# Fitting a minibinder to ribosomal protein bS6

An exposed β-sheet poses an awkward chemical problem: a binder must cover hydrophobic side chains while satisfying the charges and backbone groups around them. The site on *Chlamydia pneumoniae* bS6, a protein of the small ribosomal subunit, is such a surface, bordered by a loop and the C-terminal tail.

Target sequence: MGKKENQLYEGAYVFSVTLSEEARRKALDKVISGITNYGGEIHKIHDQGRKKLAYTIRGAREGYYYFIYFSVSPGAITELWKEYHLNEDLLRFMTLRADSVKEVLEFASLPE

Starting minibinder, 91 residues: SDTPFDHMLNVRMAYALVRQGTMDRDDKDLLKGVMDRIAAKYSSDPEVVALARQLKALLAAVDLSRPSSPAFIARAEEVAERLVEAIAKHQ

In silico complex, binder last:
Amino acid sequence: MGKKENQLYEGAYVFSVTLSEEARRKALDKVISGITNYGGEIHKIHDQGRKKLAYTIRGAREGYYYFIYFSVSPGAITELWKEYHLNEDLLRFMTLRADSVKEVLEFASLPE
Amino acid sequence: SDTPFDHMLNVRMAYALVRQGTMDRDDKDLLKGVMDRIAAKYSSDPEVVALARQLKALLAAVDLSRPSSPAFIARAEEVAERLVEAIAKHQ
């Protein structure tokens, strides 16, 4: 049985391509720590790599995409969003309720 | 950036911004344009075209000055999920 009041979420996080690899890892760690500081649990992190944005965000045409499946109390989501708004390394963030942890994200055809 | 994966991601982003209440004017204008590009890309699939136009209309109706109602959010979710599924058939 899962913890009471925890809900499963899918978070999408887009970081600036101007970040060094070390700075990007630190920025990702900050997102993860924010979740765990609210008693959340990380289930899976998908590194989707560098992708073109649908539109330019603050002058950026590309970003580093991460999808994180995590559980946390729903009340923490609003507090996490407040923290994300203050995070200059995040170009965009998205949080959606999830029914299950996706162990593989295969939205495009795999190379053969 | 014009793959079915990219289009499905953009649809999910549009819905997420509606639900979160974090959409600004640039987001709104640009995401409406993204729906036009989806309709053009999949012009031979009437289901995708219809759903992209429906989501575009919902985006156009977002009132940036206040949170969207639960009913509006539920409608946007329904349309977005159907659109993602319809685009996924083109993978």
């Amino acid at each position: 049985m899962g913890k009471k009041e925890n809900q499963l979420y899918e978070g999408a996080y887009v970081f600036s391509v101007t970040l060094s690899e070390e700075a990007r890892r630190k920025a990702l760690d900050k997102v993860i720590s924010g979740i765990t500081n609210y008693g959340g649990e990380i289930h899976k992190i998908h590194d989707q790599g560098r992708k073109k944005l649908a539109y330019t965000i603050r002058g950026a045409r590309e970003g580093y995409y991460y999808f994180i499946y995590f559980s946390v109390s729903p009340g923490a989501i609003t507090e996490l969003w407040k923290e994300y708004h203050l995070n200059e390394d995040l170009l965009r963030f998205m949080t959606l309720r999830a029914d299950s942890v996706k162990e593989v994200l295969e939205f495009a055809s795999l190379p053969e | 950036s014009d793959t079915p994966f990219d289009h499905m991601l953009n649809v999910r982003m549009a819905y997420a911004l509606v639900r979160q209440g974090t959409m600004d004017r640039d987001d709104k204008d640009l995401l409406k344009g993204v729906m036009d590009r989806i309709a053009a890309k999949y012009s031979s699939d009437p289901e995708v075209v219809a759903l992209a136009r429906q989501l575009k209309a919902l985006l156009a109706a977002v009132d940036l000055s206040r949170p969207s109602s639960p009913a509006f959010i539920a409608r946007a979710e329904e349309v977005a999920e159907r659109l993602v599924e319809a685009i996924a058939k083109h993978q």

The binder's first helix lies across target F67, M94 and L96, while its second meets target Y55 and R92. All structures and outcomes here come from computation, not from experiment. Each mutant is built from, and compared with, the best so far, called the working design.

## The rim of the interface

L30F enlarges a second-helix leucine that rests against target Y55. Introduced into the binder, it leaves predicted affinity about the same and is not kept. The ring reaches target A54 as well, but the pose shifts, and contacts gained and lost elsewhere may cancel.

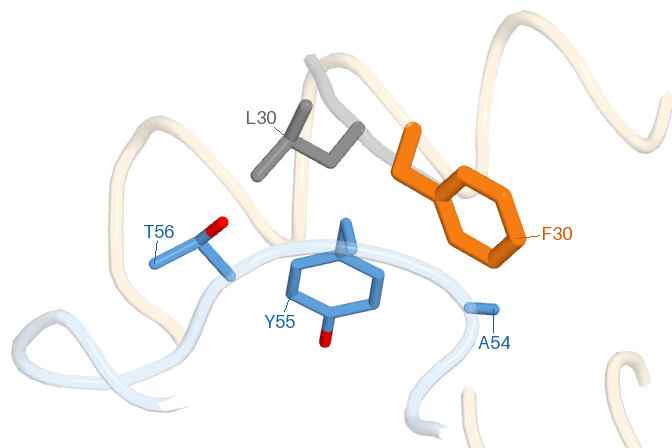
L30F beside target A54, Y55 and T56, with the old side chain gray, the new one orange and target residues blue. These views use one predicted model apiece and draw its polar contacts as dashes; the description keeps to bonds found in a majority of the models.

Q91I replaces the binder's last residue, which touches target F107. This mutant is predicted to be the weaker binder. It cannot be placed reliably on the target, so the contacts offer no explanation.

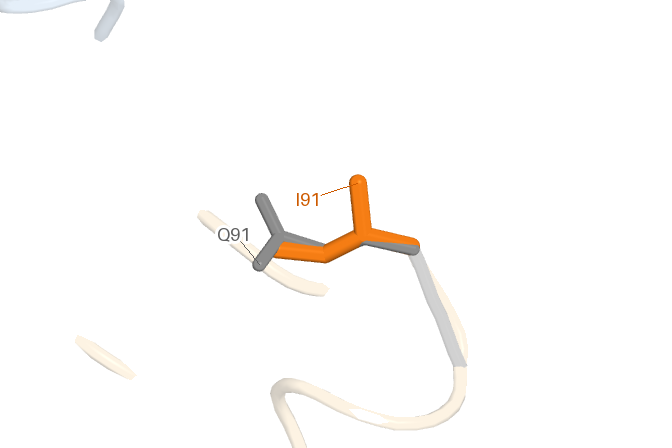
Q91I, with the old binder laid onto the new pose and no target residue close enough to draw.

F5A trims a first-helix ring lying against target K51 and F107. For predicted binding, it is probably detrimental. No dependable pose emerges, but alanine may be too short to reach those neighbours.

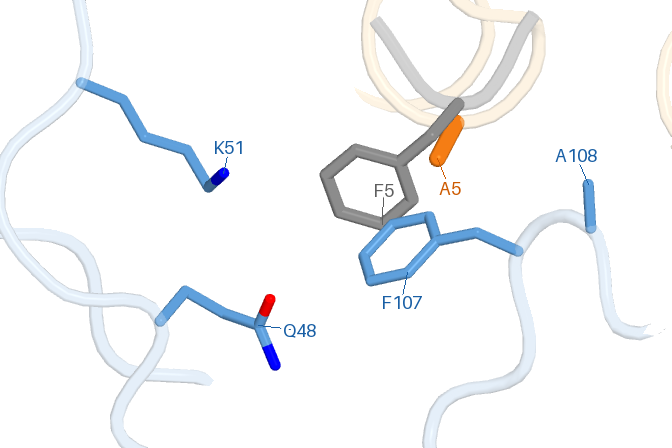
F5A near target Q48, K51, F107 and A108.

## The first helix and the sheet

M13F/T22D/L31Q alters a methionine touching target Y55, R92 and M94, a loop threonine against target H85, and a leucine against target Y55. With these replacements, predicted affinity falls. The binding mode is uncertain; a rigid ring, a new charge or lost hydrophobic cover could each contribute.

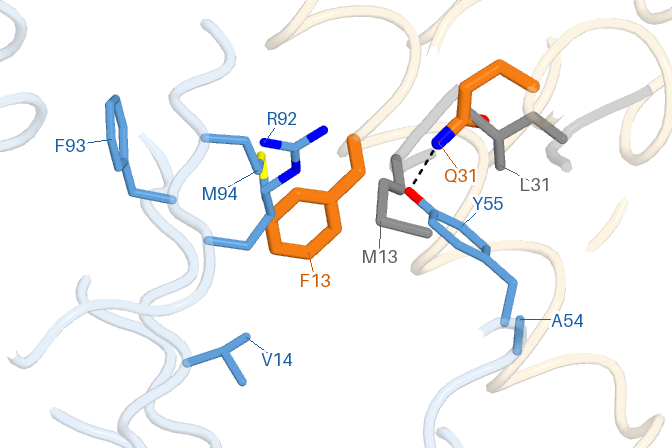
M13F and L31Q near target Y55, R92, F93 and M94.

M8L/A16W/T22Q changes residues that meet target F107, M94 and H85, respectively. When they are introduced, the modelled complex is weaker, with no settled geometry. Tryptophan may overfill the space above the sheet, although its effect is not isolated.

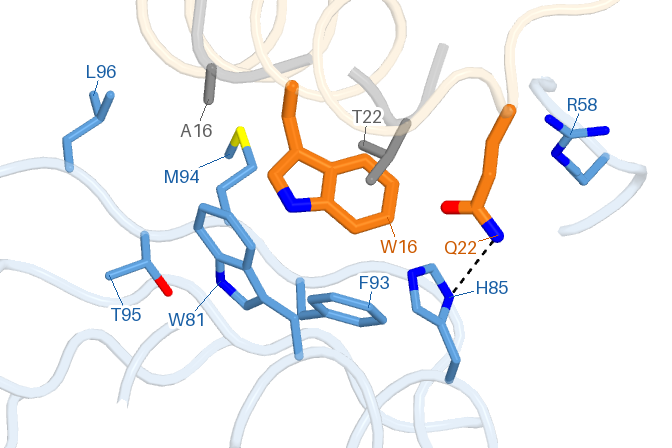
A16W and T22Q near target W81, H85, M94 and L96.

F5R puts a positive charge where the ring meets target K51 and F107. The mutant is expected to be a worse binder than the working design. Its pose is unresolved, but, like F5A, it gives up an aromatic surface, and target K51 might also repel it.

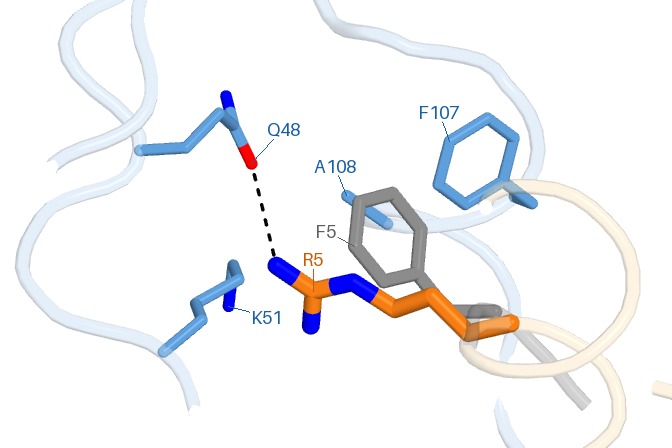
F5R near target Q48, K51, F107 and A108.

In M8Y/R12V/R37F, the old methionine touches target F107, binder R12 pairs with target E10 and lies on L96, and binder R37 grazes target A54. Introduced together, the replacements compromise predicted affinity. Without a trustworthy pose, the loss of that salt bridge is only one plausible cause.

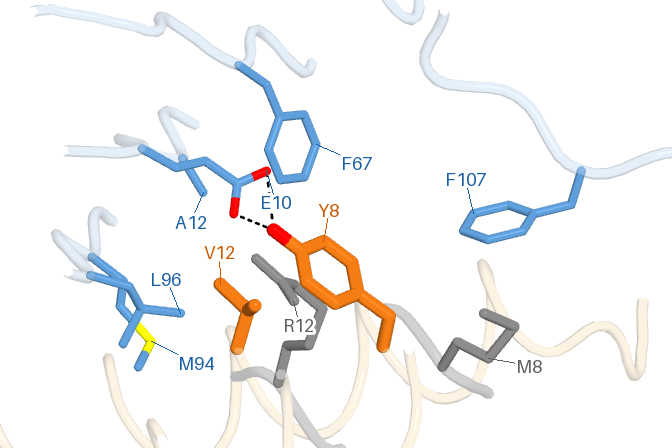
R12V and M8Y near target E10, F67, L96 and F107.

R12K keeps the charge of the arginine that contacts target E10 and L96. This mutant is predicted to be the stronger binder and becomes the working design. Lysine preserves both interactions. Binder F5 loses target K51 and binder M8 loses target F107, but binder R19 no longer sits near target R97, which may relieve repulsion.

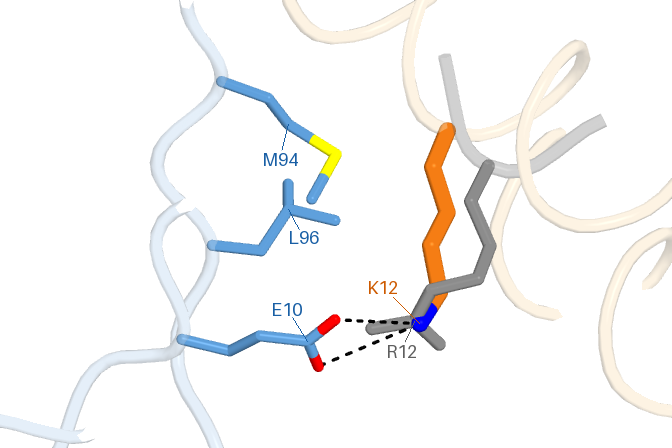
R12K beside target E10, M94 and L96.

M13R/T22S/L30G replaces a methionine now against target R92 and M94, a threonine against target H85 and F93, and the leucine on target Y55. For predicted binding, the combination is severely detrimental. No reliable pose is found; placing arginine beside target R92 is a reasonable suspect.

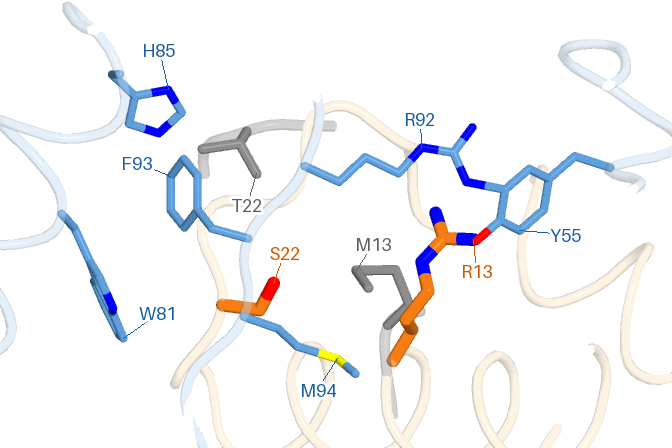
M13R and T22S near target Y55, H85, R92, F93 and M94.

## Around the sheet and its flanks

K12R/D26E/E77H restores arginine at the position touching target E10 and L96, and changes two acidic residues with no steady target contact. Predicted affinity rises sharply, and all three replacements are carried forward.

The pose shifts. Binder H77, on the fourth helix, lies along target L110, P111 and E112, hydrogen-bonding to the backbone of L110 and E112. Binder R12 retains the lysine's partners and adds target F107, L110 and the S109 backbone, while binder E26 still has no steady partner. Engaging the target's tail likely explains the gain. Since arginine earlier ranked below lysine, it is unlikely to be responsible alone.

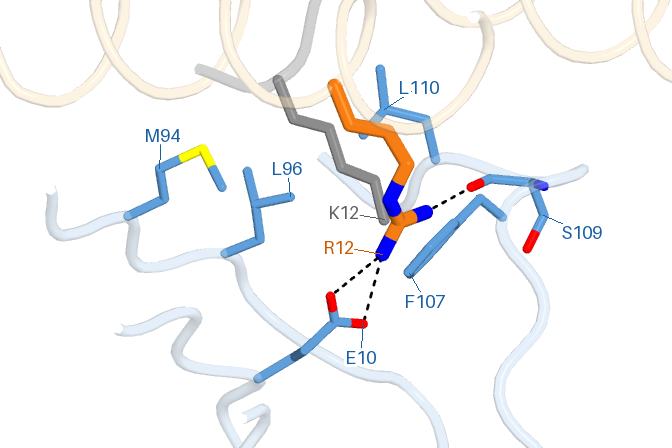
K12R among target E10, L96, F107, S109 and L110.

N10F/T22F/H77L puts hydrophobic side chains at positions touching target A54, F93 and the tail, respectively. When they are introduced, the modelled complex is far weaker and has no well-defined pose. Leucine cannot make histidine's side-chain hydrogen bonds, though either new ring could also be at fault.

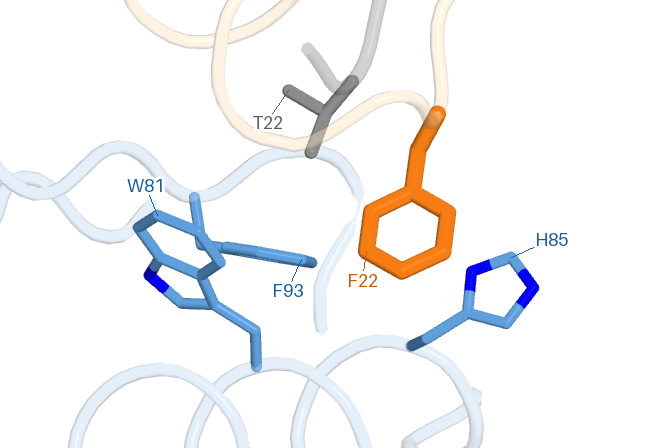
T22F near target W81, H85 and F93.

L9G removes a side chain nestled among target Y65, F67 and F107. The mutant is predicted to be a far worse binder than the working design. Its placement is uncertain, but glycine presumably leaves a hydrophobic gap between sheet and tail, and may loosen the first helix.

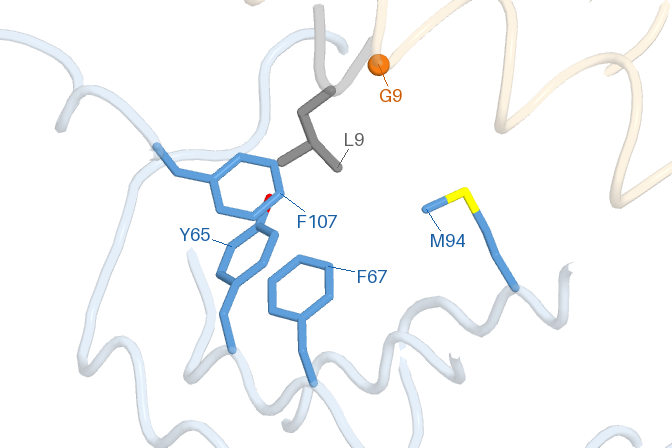
L9G among target Y65, F67, M94 and F107.

T22Y enlarges the loop residue against target F93. Introduced alone, it greatly compromises predicted affinity. Tyrosine reaches target I77 and W81, and its backbone hydrogen-bonds to that of target T95. However, the pose shifts, separating binder M8 from target A108 and binder L9 from target F107. Accommodating the ring seems to cost more than it brings.

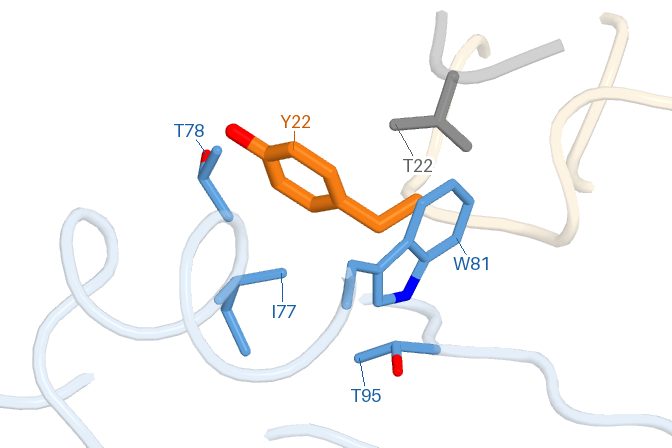
T22Y near target I77, T78, W81 and T95, with the old binder laid onto the new pose.

F5L/A16M/L31F changes the ring on target F107, the alanine over target M94 and L96, and a leucine on target Y55. This mutant is computed to be the weaker binder. Binder L5 now meets target E106, binder F31 meets target L53, and binder M16 adds target E10 and A12. In the shifted pose, binder M8 and L9 lose target F107. As with A16W, bulk at position 16 may displace the helix, but neither mutant isolates it.

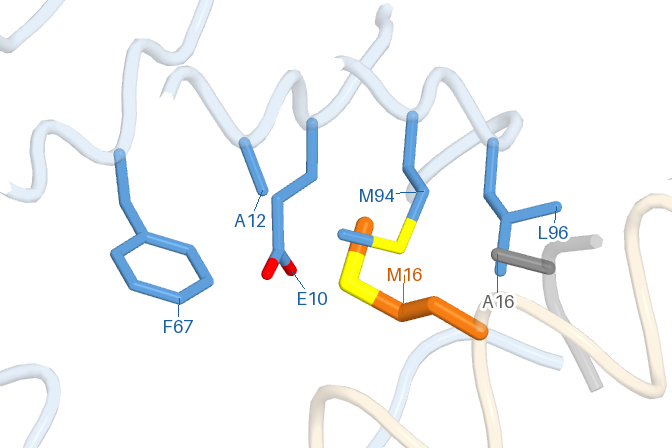
A16M among target E10, A12, F67, M94 and L96.

## Loop, tail and strand backbone

L30G, now alone, removes the side chain leaning on target Y55. For predicted binding it is beneficial, and it joins the working design. Glycine only brushes that tyrosine, and binder N10 loses target A54. In return, binder D24 forms a salt bridge with target R92, and binder E26 touches target I57 and hydrogen-bonds to the R58 backbone.

The extra room may let the second helix settle in a way leucine and phenylalanine do not allow. This also points to M13R or T22S in the earlier triple mutant, although the background differs.

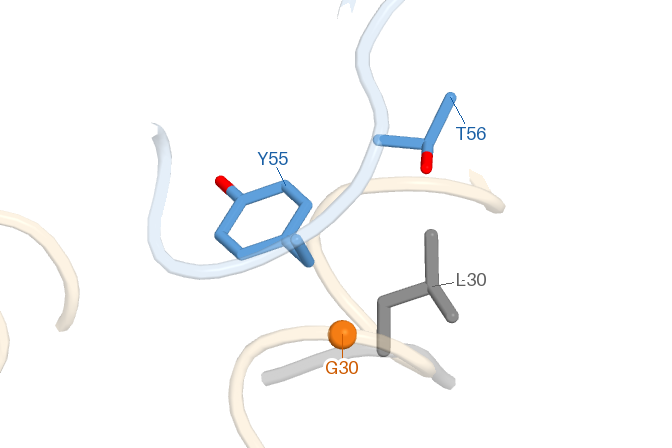
L30G beside target Y55 and T56.

M8F replaces the methionine against target F107 and A108. With this replacement, predicted affinity falls. The ring keeps both neighbours and adds target E106, but binder L9 and R12 lose target F107, and R12 loses its hydrogen bond to target S109. The ring apparently rearranges the tail at their expense.

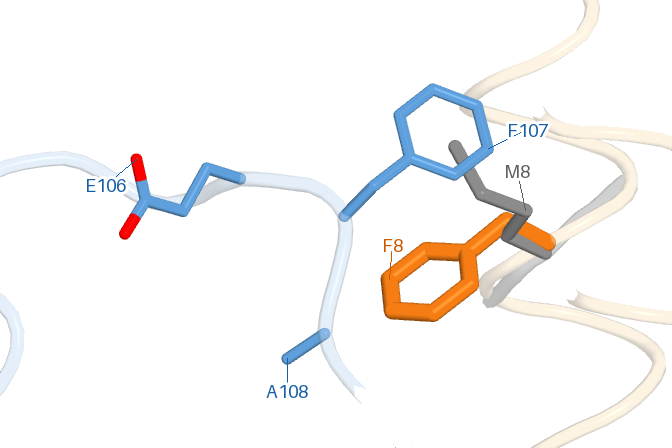
M8F beside target E106, F107 and A108.

Q20M replaces a glutamine that touches target W81 and M94 and hydrogen-bonds to the backbone of target F93 and T95. When it is introduced, the modelled complex is about as tight, and the working design stands. Methionine lies against target W81, F93 and M94, so hydrophobic contact may offset the missing hydrogen bonds.

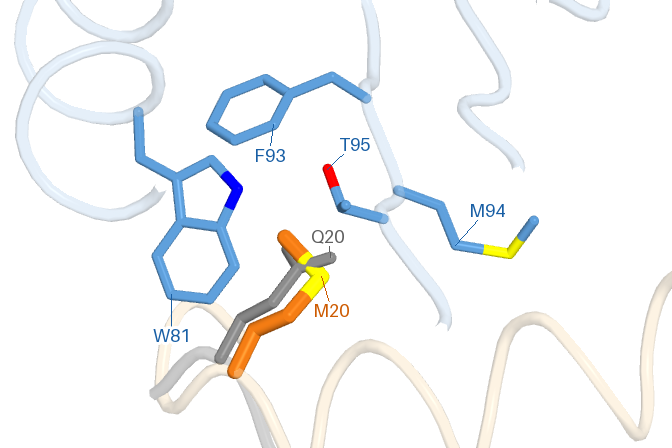
Q20M among target W81, F93, M94 and T95.

## What the site asks of a binder

The best design carries D26E/L30G/E77H, with arginine back at position 12, and is predicted to bind far better than the start.

Final sequence: SDTPFDHMLNVRMAYALVRQGTMDREDKDGLKGVMDRIAAKYSSDPEVVALARQLKALLAAVDLSRPSSPAFIARAHEVAERLVEAIAKHQ

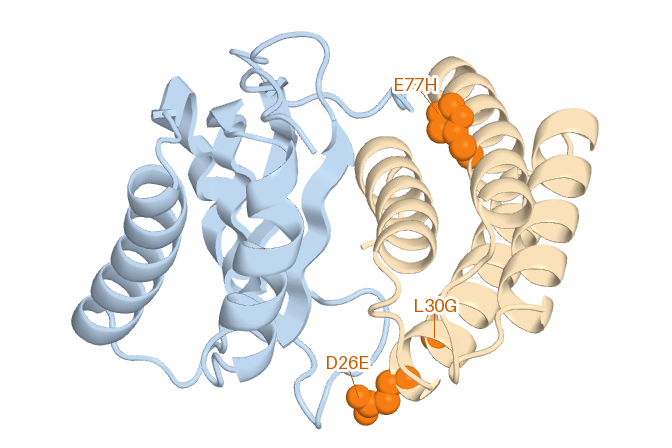
The final complex, with the target pale blue, the binder pale orange and side chains that differ from the start as orange spheres.

The predictions favor a closely fitted hydrophobic face on the first helix: L9 against target Y65, F67 and F107, M13 and a small A16 over target M94, and aromatic F5 and flexible M8 beside the tail. Position 12 suits a positive charge facing target E10. Lysine does better in the starting context, while arginine also reaches the tail in the best design, where H77 supplies further backbone hydrogen bonds.

On the other flank, the favored design sets acidic D24 and D27 against target R92, L31 against target Y55 and E26 along the target's loop, with glycine at position 30. Position 20 accepts glutamine or methionine.

The predictions argue against removing the L9 side chain, putting arginine at 5, or placing aromatic rings at 8 or 22. Bulk at 16 and positive charge at 13 also look risky, though that evidence comes only from combined replacements. New local contacts tend not to pay here when they cost the first helix its hold on the target's tail.